# A minibinder against an SseB domain protein, variant by variant

The target was an SseB protein N-terminal domain-containing protein from Cyanobacteriota.

Target sequence: MDIEKQIQTLIDEAPDQTTGQAISLVAPLLKEIAGQLPRQLYYVVQSLGQGWVMTTLRGRQDPKTTKTVVYAYPSLEAAAASAADNPQMMALPHPSTHLLFQLLSLKQLDSIIFMQVKGKGQGIEVPRTMLEQVMRAQLQQLKEKGEPPADIA

Starting binder: SISLKEIYEGFMNLFMNILTGEGAAPLNVESDPDGRYLRIFNAEDKEFVGKFRYDPEKDTIERLQ

A model of the two together, with the target as the first chain:
């Protein structure tokens, strides 16, 4: 599924027209970041009762410094390997823009790590705070475009 | 995973906080039928926070109040 269709699905499934329009305003952010990812579809390990498997990463020198991440795998096989024979876990496909949207929307999640195919390098980490900062800049730009010139009174 | 409702609500609260400058305040929105006018309220005390109009064809947002 291409990125434009992924975005349209987010808008069409929104609970009301206002939410759909807000997503449309943010859509360029989602498209730009998703376009930098090598795949349009990733697999996330999920538990039957708790949703996405989230991993807490801790700083070695300060255990109070923690980060909650989700791993997004490039294939079903890679995701299944990470689940390690746990029958309560399953790997499900997610469009890349939907993963970014959920990351932006969920304050308890700090980053998604988009894993590479084995032997192709390190994963790509997308922090929620980076998405928020870009979203803030884009919305501020839209507000500045809508303001009347200061010399009109 | 987390419900679709919670995801969309989390997004809208972030969106409204950015538009209004209210930081992490819990906010609610009332929209007109066409969805182009947004009236935003504090969710806890129900006080009016701001009213916005946006035009997706022009990519503009105007704060009206």
């Amino acid at each position: 599924m291409d990125i434009e269709k992924q975005i349209q699905t987010l808008i069409d499934e929104a609970p009301d027209q206002t939410t759909g329009q807000a997503i449309s305003l943010v859509a360029p952010l989602l498209k730009e970041i998703a376009g930098q990812l090598p795949r349009q579809l990733y697999y996330v390990v999920q538990s039957l009762g708790q949703g996405w498997v989230m991993t807490t990463l801790r700083g070695r020198q300060d255990p109070k410094t923690t980060k909650t991440v989700v791993y997004a795998y490039p294939s079903l096989e890679a995701a299944a390997a990470s689940a390690a024979d746990n029958p309560q876990m399953m790997a499900l496909p997610h469009p890349s823009t939907h993963l970014l949207f959920q990351l932006l929307s969920l304050k308890q999640l700090d980053s998604i790590i988009f894993m590479q195919v084995k032997g192709k390098g390190q994963g790509i980490e997308v922090p929620r705070t980076m998405l928020e900062q870009v979203m803030r800049a884009q919305l501020q730009q839209l507000k500045e475009k809508g303001e009347p010139p200061a010399d009109i009174a | 995973s987390i419900s679709l409702k919670e995801i969309y609500e989390g997004f809208m609260n972030l969106f409204m906080n950015i538009l209004t400058g209210e930081g992490a305040a819990p906010l609610n929105v009332e929209s007109d039928p066409d969805g182009r006018y947004l009236r935003i309220f504090n969710a806890e005390d129900k006080e009016f926070v701001g009213k916005f109009r946006y035009d997706p064809e022009k990519d503009t947002i105007e704060r009206l109040q």

All structures and changes in binding described here came from computation, not experiment.

## 1. D59M

The first substitution, D59M in the binder's fourth strand, ranked far above the starting design. Asp59 had only grazed the target's Leu142 and Lys145, whereas Met59 lay against target Leu25, Pro28 and Leu142. A longer, uncharged side chain probably suited this nonpolar patch better than a carboxylate, which is costly to remove from water. This variant became the incumbent, the design to beat.

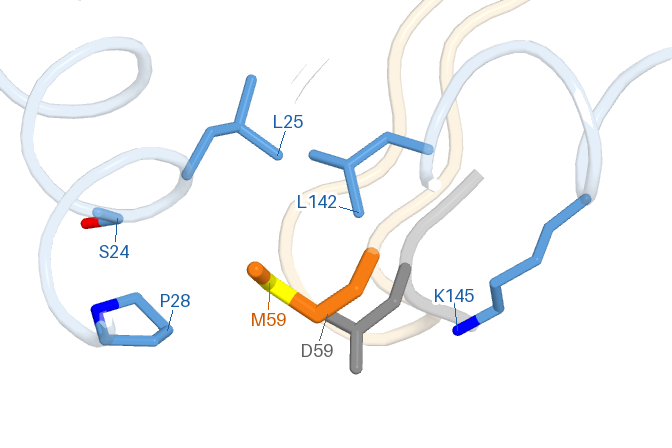
D59M, with the old side chain in gray, the new one in orange, and target residues including Leu25, Pro28 and Leu142 in blue. In every panel, a dashed line is a polar contact in that particular model; only those that persist from model to model count as bonds in the text.

## 2. L14W

With L14W in the binder's helix, the variant came out behind in the prediction and was dropped. Trp14 kept the leucine's contacts with target Leu104, Glu132 and Met135 and added Leu139. However, the binder's Phe11, Phe15 and Ile18 all lost touch with target Met135, suggesting that the bulky indole made room for itself at its neighbours' expense.

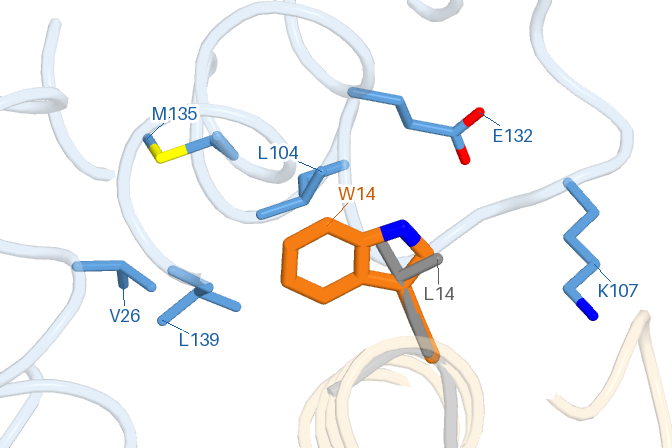
L14W among target Leu104, Glu132, Met135 and Leu139.

## 3. P56M and I61K

Pairing P56M in a loop with I61K in the fourth strand scored far below the incumbent. Binder Pro56 had rested on target Gln21, while Ile61 had sat against target Leu25, Leu142 and Lys143, with a backbone-to-backbone hydrogen bond to Leu142. Neither replacement held a stable contact, and the binder shifted on the target. A charge in the isoleucine's largely nonpolar site was a plausible cause, though losing the rigid proline may also have mattered.

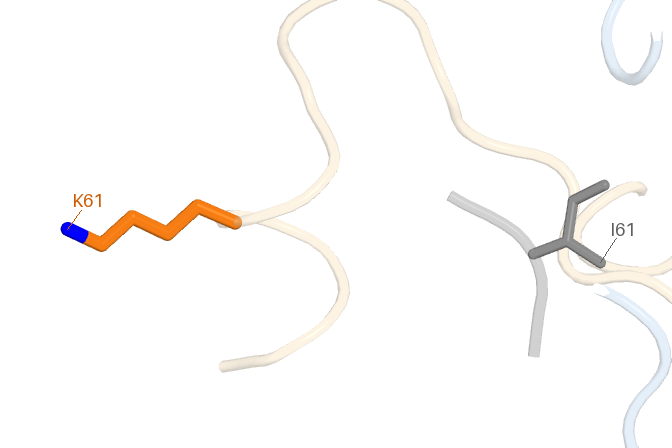
I61K, with the old binder overlaid on the new pose and no target residue near enough to draw.

## 4. M12Y, L38Y and P56W

The variant carrying M12Y, L38Y and P56W was far less likely to bind, by the model. In the incumbent, Met12 on the helix had touched target Thr19 and Ala22, Leu38 on the second strand had brushed target Thr18, and Pro56 had met target Gln21. The variant could not be placed reliably, so there were no new contacts to read. Three larger aromatics may have overcrowded this stretch of target helix, but none could be blamed individually.

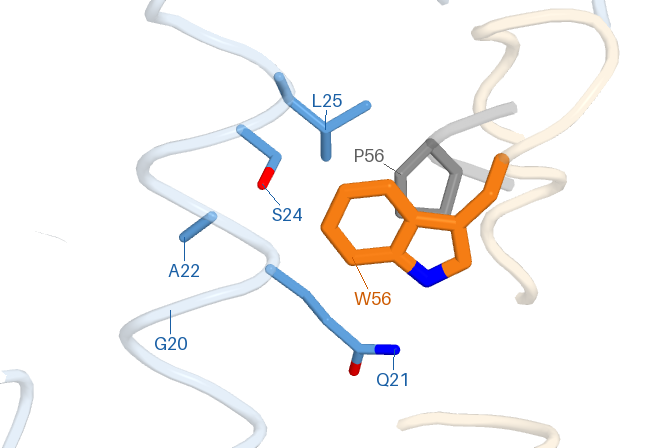
P56W, with the variant overlaid on the earlier pose beside target Gln21, Ser24 and Leu25.

## 5. A24D and Y54W

A24D in a loop and Y54W in the third strand together ranked higher, and both were carried forward. Ala24 had had no regular partner, but Asp24 formed a salt bridge with target Lys107. Trp54 gave up the tyrosine's hydrogen bond to target Gln21, stayed against Gln21 and Leu25, and spread onto Thr18 and Ala22. The gain could have come from the charge pair, the broader ring or both.

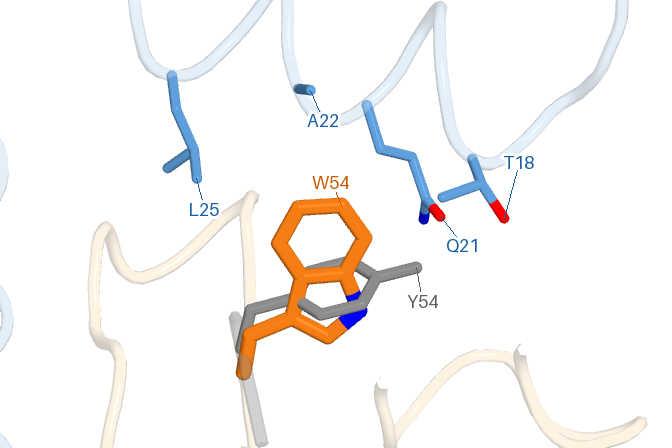
Y54W against target Thr18, Gln21, Ala22 and Leu25.

## 6. F11I

The single helix substitution F11I fell far behind the incumbent in the prediction. Phe11 had reached target Ala22, Ile23, Val26, Phe101, Leu104 and Met135, of which isoleucine retained only Ile23 and Phe101. Binder Ile7 also lost its backbone hydrogen bond to target Ser105, and new contacts elsewhere did not compensate. Hydrophobicity alone was apparently not enough, since a shorter, branched side chain could not span the pocket as the ring had.

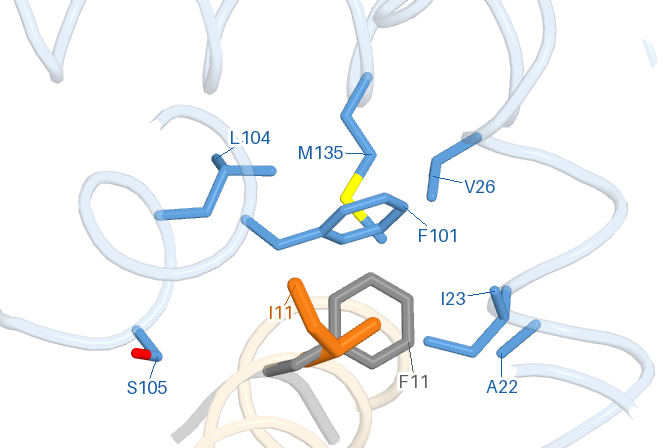
F11I in the pocket lined by target Ala22, Ile23, Val26, Phe101, Leu104 and Met135.

## 7. L4K, Y37V and W54L

Combining L4K, Y37V and W54L gave a variant that scored above the incumbent and replaced it. On the binder's helix, Leu4 had scarcely reached target Glu13, and Lys4 now made a salt bridge with it. Position 37, in the second strand, had no lasting target contact before or after.

Leu54 kept only target Leu25 from the tryptophan's footprint, while the binder's Asp34 backbone and Arg36 picked up target Gln21. A large ring at 54 thus seemed dispensable in this setting. The salt bridge was an attractive explanation for the gain, but this variant did not isolate it.

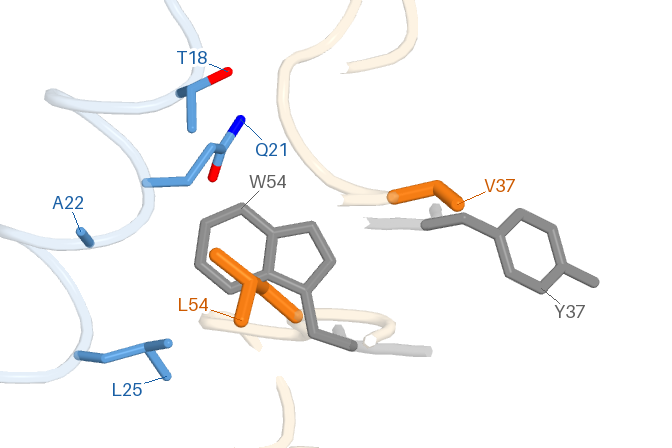
W54L and Y37V, shown with target Thr18, Gln21, Ala22 and Leu25.

## 8. F11S, F15Q and I18H

Three helix substitutions, F11S, F15Q and I18H, ranked far lower as a set. Phe11 had filled its pocket, Phe15 had bridged target Ala22, Leu25, Val26, Met135 and Leu139, and Ile18 had leaned on target Met135, Arg136 and Leu139. The prediction gave no trustworthy arrangement for the new complex. Making this face of the helix polar most likely removed the hydrophobic core of the interface.

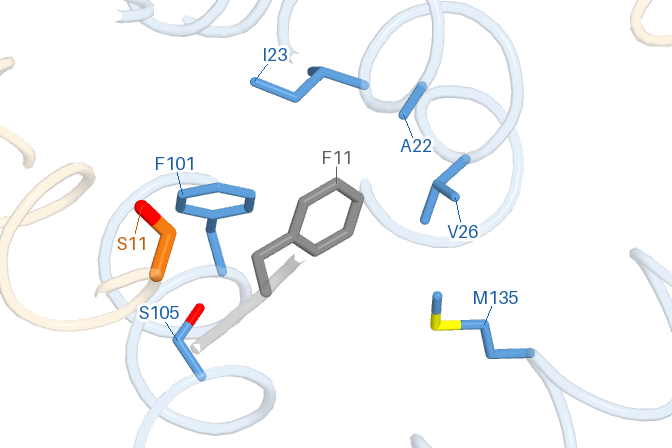
F11S, with the variant superposed on the earlier pose near target Ile23, Val26, Phe101 and Met135.

## 9. E62T

E62T, in the fourth strand, came out about level with the incumbent and was not kept. Both side chains touched target Gly146, and threonine added a hydrogen bond to its backbone. Such a bond may do little more than replace one with water.

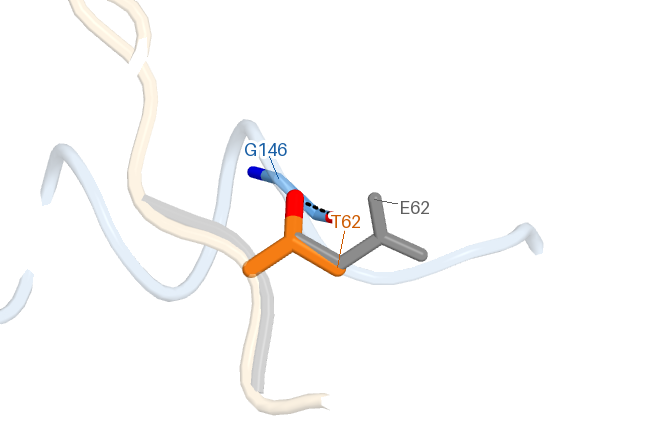
E62T next to target Gly146.

## 10. I2V, M59Q and I61L

The ranking hardly moved with I2V, M59Q and I61L, so the incumbent stood. Near the binder's N terminus, Val2 touched target Leu106 as isoleucine had. Gln59 lost the methionine's contacts with target Leu142 and Lys145, but still covered Leu25 and Pro28 and hydrogen-bonded to the Ser24 backbone. Leu61 exchanged target Leu25 for Leu139. Unless opposing effects cancelled, position 59 seemed to need length and neutrality more than methionine itself.

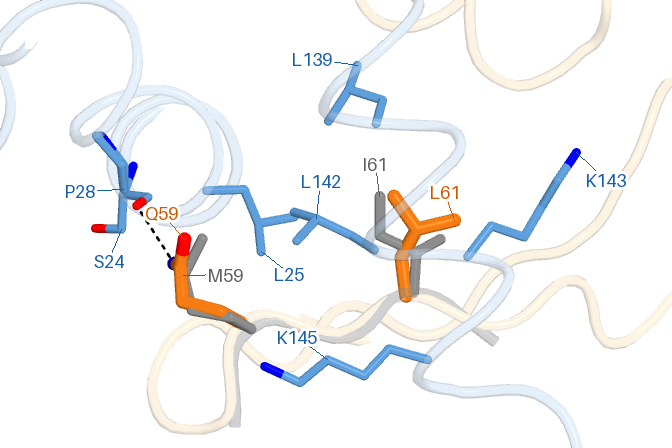
I61L and M59Q with target Ser24, Leu25, Pro28, Leu139 and Leu142.

## 11. I61L

On its own, I61L scored about the same as the incumbent, which stayed in place. Leucine again traded target Leu25 for Leu139, while preserving the contacts with Leu142 and Lys143 and the backbone hydrogen bond to Leu142. Binder Leu19 lost its backbone hydrogen bond to target Lys143 at no evident net cost. The site appeared to accept either aliphatic shape.

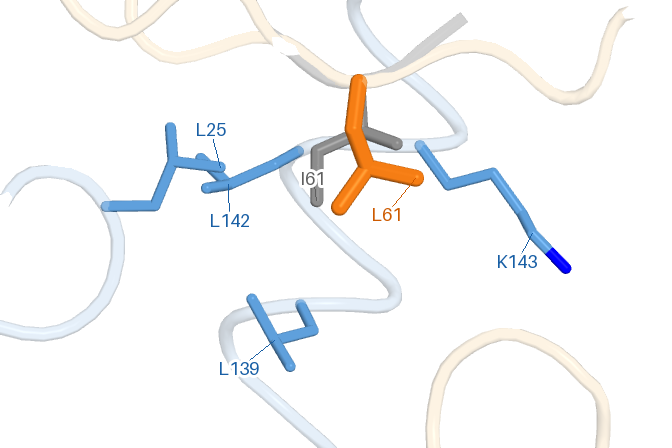
I61L among target Leu25, Leu139, Leu142 and Lys143.

## 12. I7F and F41Y

I7F in the helix and F41Y in the second strand left the binder about as likely to bind, by the model, and neither was adopted. Phe7 kept the isoleucine's contact with target Gln102 and its backbone hydrogen bond to Ser105, but lay against Ser105 and Leu106 in place of Phe101. Binder residue 41 made no persistent target contact in either form. Position 7 seemed to have room for a ring without profiting from one.

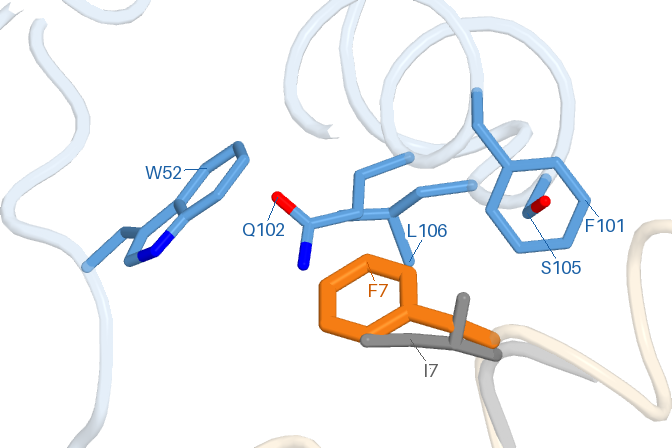
I7F beside target Phe101, Gln102, Ser105 and Leu106.

## 13. K4R, Y8F and K58T

A variant with K4R and Y8F in the helix and K58T in a loop roughly tied with the incumbent and was set aside. Arg4 only skimmed target Glu13, without the lysine's salt bridge. Phe8 lost the tyrosine's hydrogen bond to the target's Leu10 backbone, yet its ring stayed among Glu13, Ala14, Pro15, Thr19, Ile23 and Phe101. Thr58 preserved a backbone hydrogen bond to target Lys145.

The ring at 8 therefore seemed to matter more than its hydroxyl. The tie also cautioned against crediting the Lys4 salt bridge alone for the gain in variant 7.

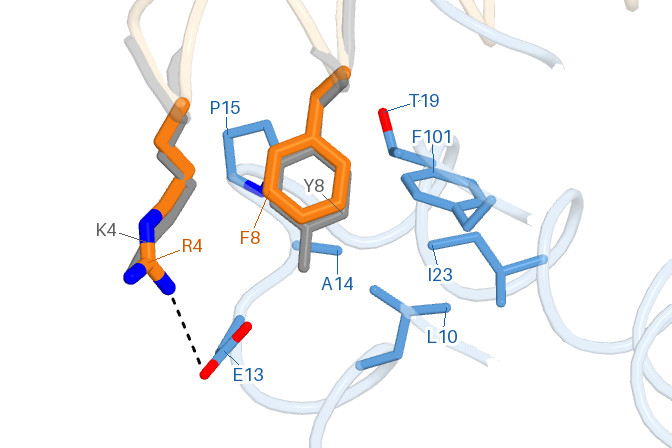
Y8F and K4R with target Leu10, Glu13, Pro15, Ile23 and Phe101.

## 14. I61D

I61D alone ranked far below the incumbent. Asp61 held none of the isoleucine's contacts with target Leu25, Leu142 and Lys143, not even the backbone hydrogen bond, and binder Pro56 came away from target Gln21 and Ser24. Since leucine had been tolerated, the likely problem was a short, charged side chain that could not be buried against the target's leucines.

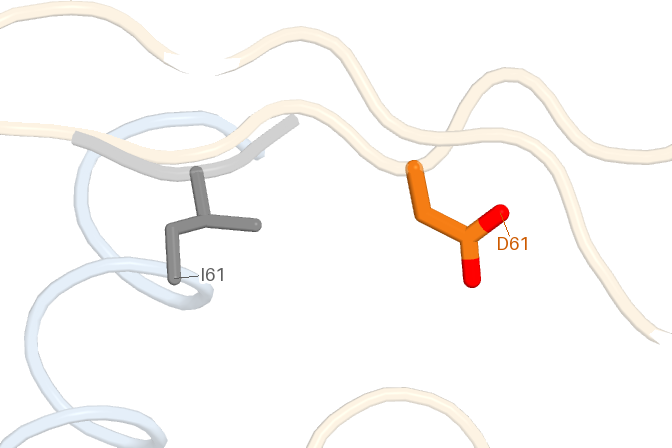
I61D, with the old binder superposed on the new pose and no target residue within drawing range.

## 15. I7Y, R36N and I61E

Together, I7Y, R36N and I61E came out far behind in the prediction. Tyr7 reproduced the isoleucine's contacts, while Asn36, in a loop, kept only a faint version of the arginine's contact with target Gln21. Glu61 formed a salt bridge with target Lys143 but gave up the nonpolar contacts and the backbone hydrogen bond to Leu142. Given the I61D result, position 61 was the leading suspect, although the other substitutions could have contributed.

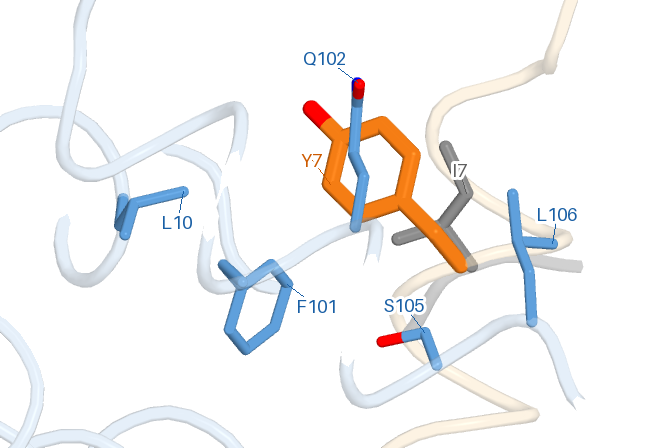
I7Y near target Phe101, Gln102 and Ser105.

## 16. L14N and D34L

With L14N in the helix and D34L in a loop, the score was essentially unchanged, and the incumbent remained. Asn14 replaced the leucine's nonpolar contacts with target Leu104 and Met135 by hydrogen bonds to the Leu104 backbone and Glu132. Leu34 kept the aspartate's backbone hydrogen bond to target Gln21.

Binder Phe11 and Phe15 lost target Met135, as they had with L14W, so that loss alone did not explain the tryptophan's lower rank. Here the new hydrogen bonds may have compensated.

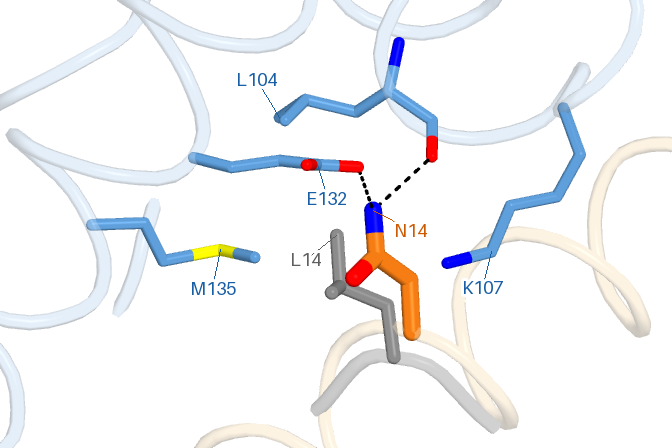
L14N with target Leu104, Lys107, Glu132 and Met135.

## The final design and what the target wants

Variant 7 was the best design overall and ranked far above the start, with a confidently predicted interface. Its net substitutions were L4K, A24D, Y37V, Y54L and D59M.

Final binder: SISKKEIYEGFMNLFMNILTGEGDAPLNVESDPDGRVLRIFNAEDKEFVGKFRLDPEKMTIERLQ

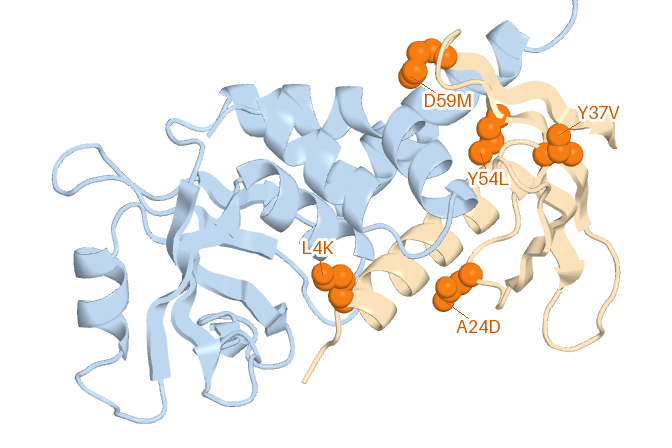
The final complex, with the target in pale blue, the binder in pale orange, and side chains that differ from the start as orange spheres.

The predictions favored a hydrophobic helix face, built on binder Phe11, Phe15 and Ile18, against the target surface around Ala22, Val26, Phe101, Met135 and Leu139. Position 11 did much better with an aromatic ring than with isoleucine, and either tyrosine or phenylalanine served at 8. In the fourth strand they favored isoleucine or leucine at 61, with its backbone bonded to target Leu142, and a long, uncharged side chain at 59 reaching target Leu25 and Pro28.

Binder charges opposite target Glu13 and Lys107 accompanied gains, although their separate worth was not established, and binder positions 2, 7, 58 and 62 tolerated change. The predictions argued against a charge at 61, aspartate at 59, tryptophan at 14, a polar helix face, and simultaneous large aromatics at 12, 38 and 56.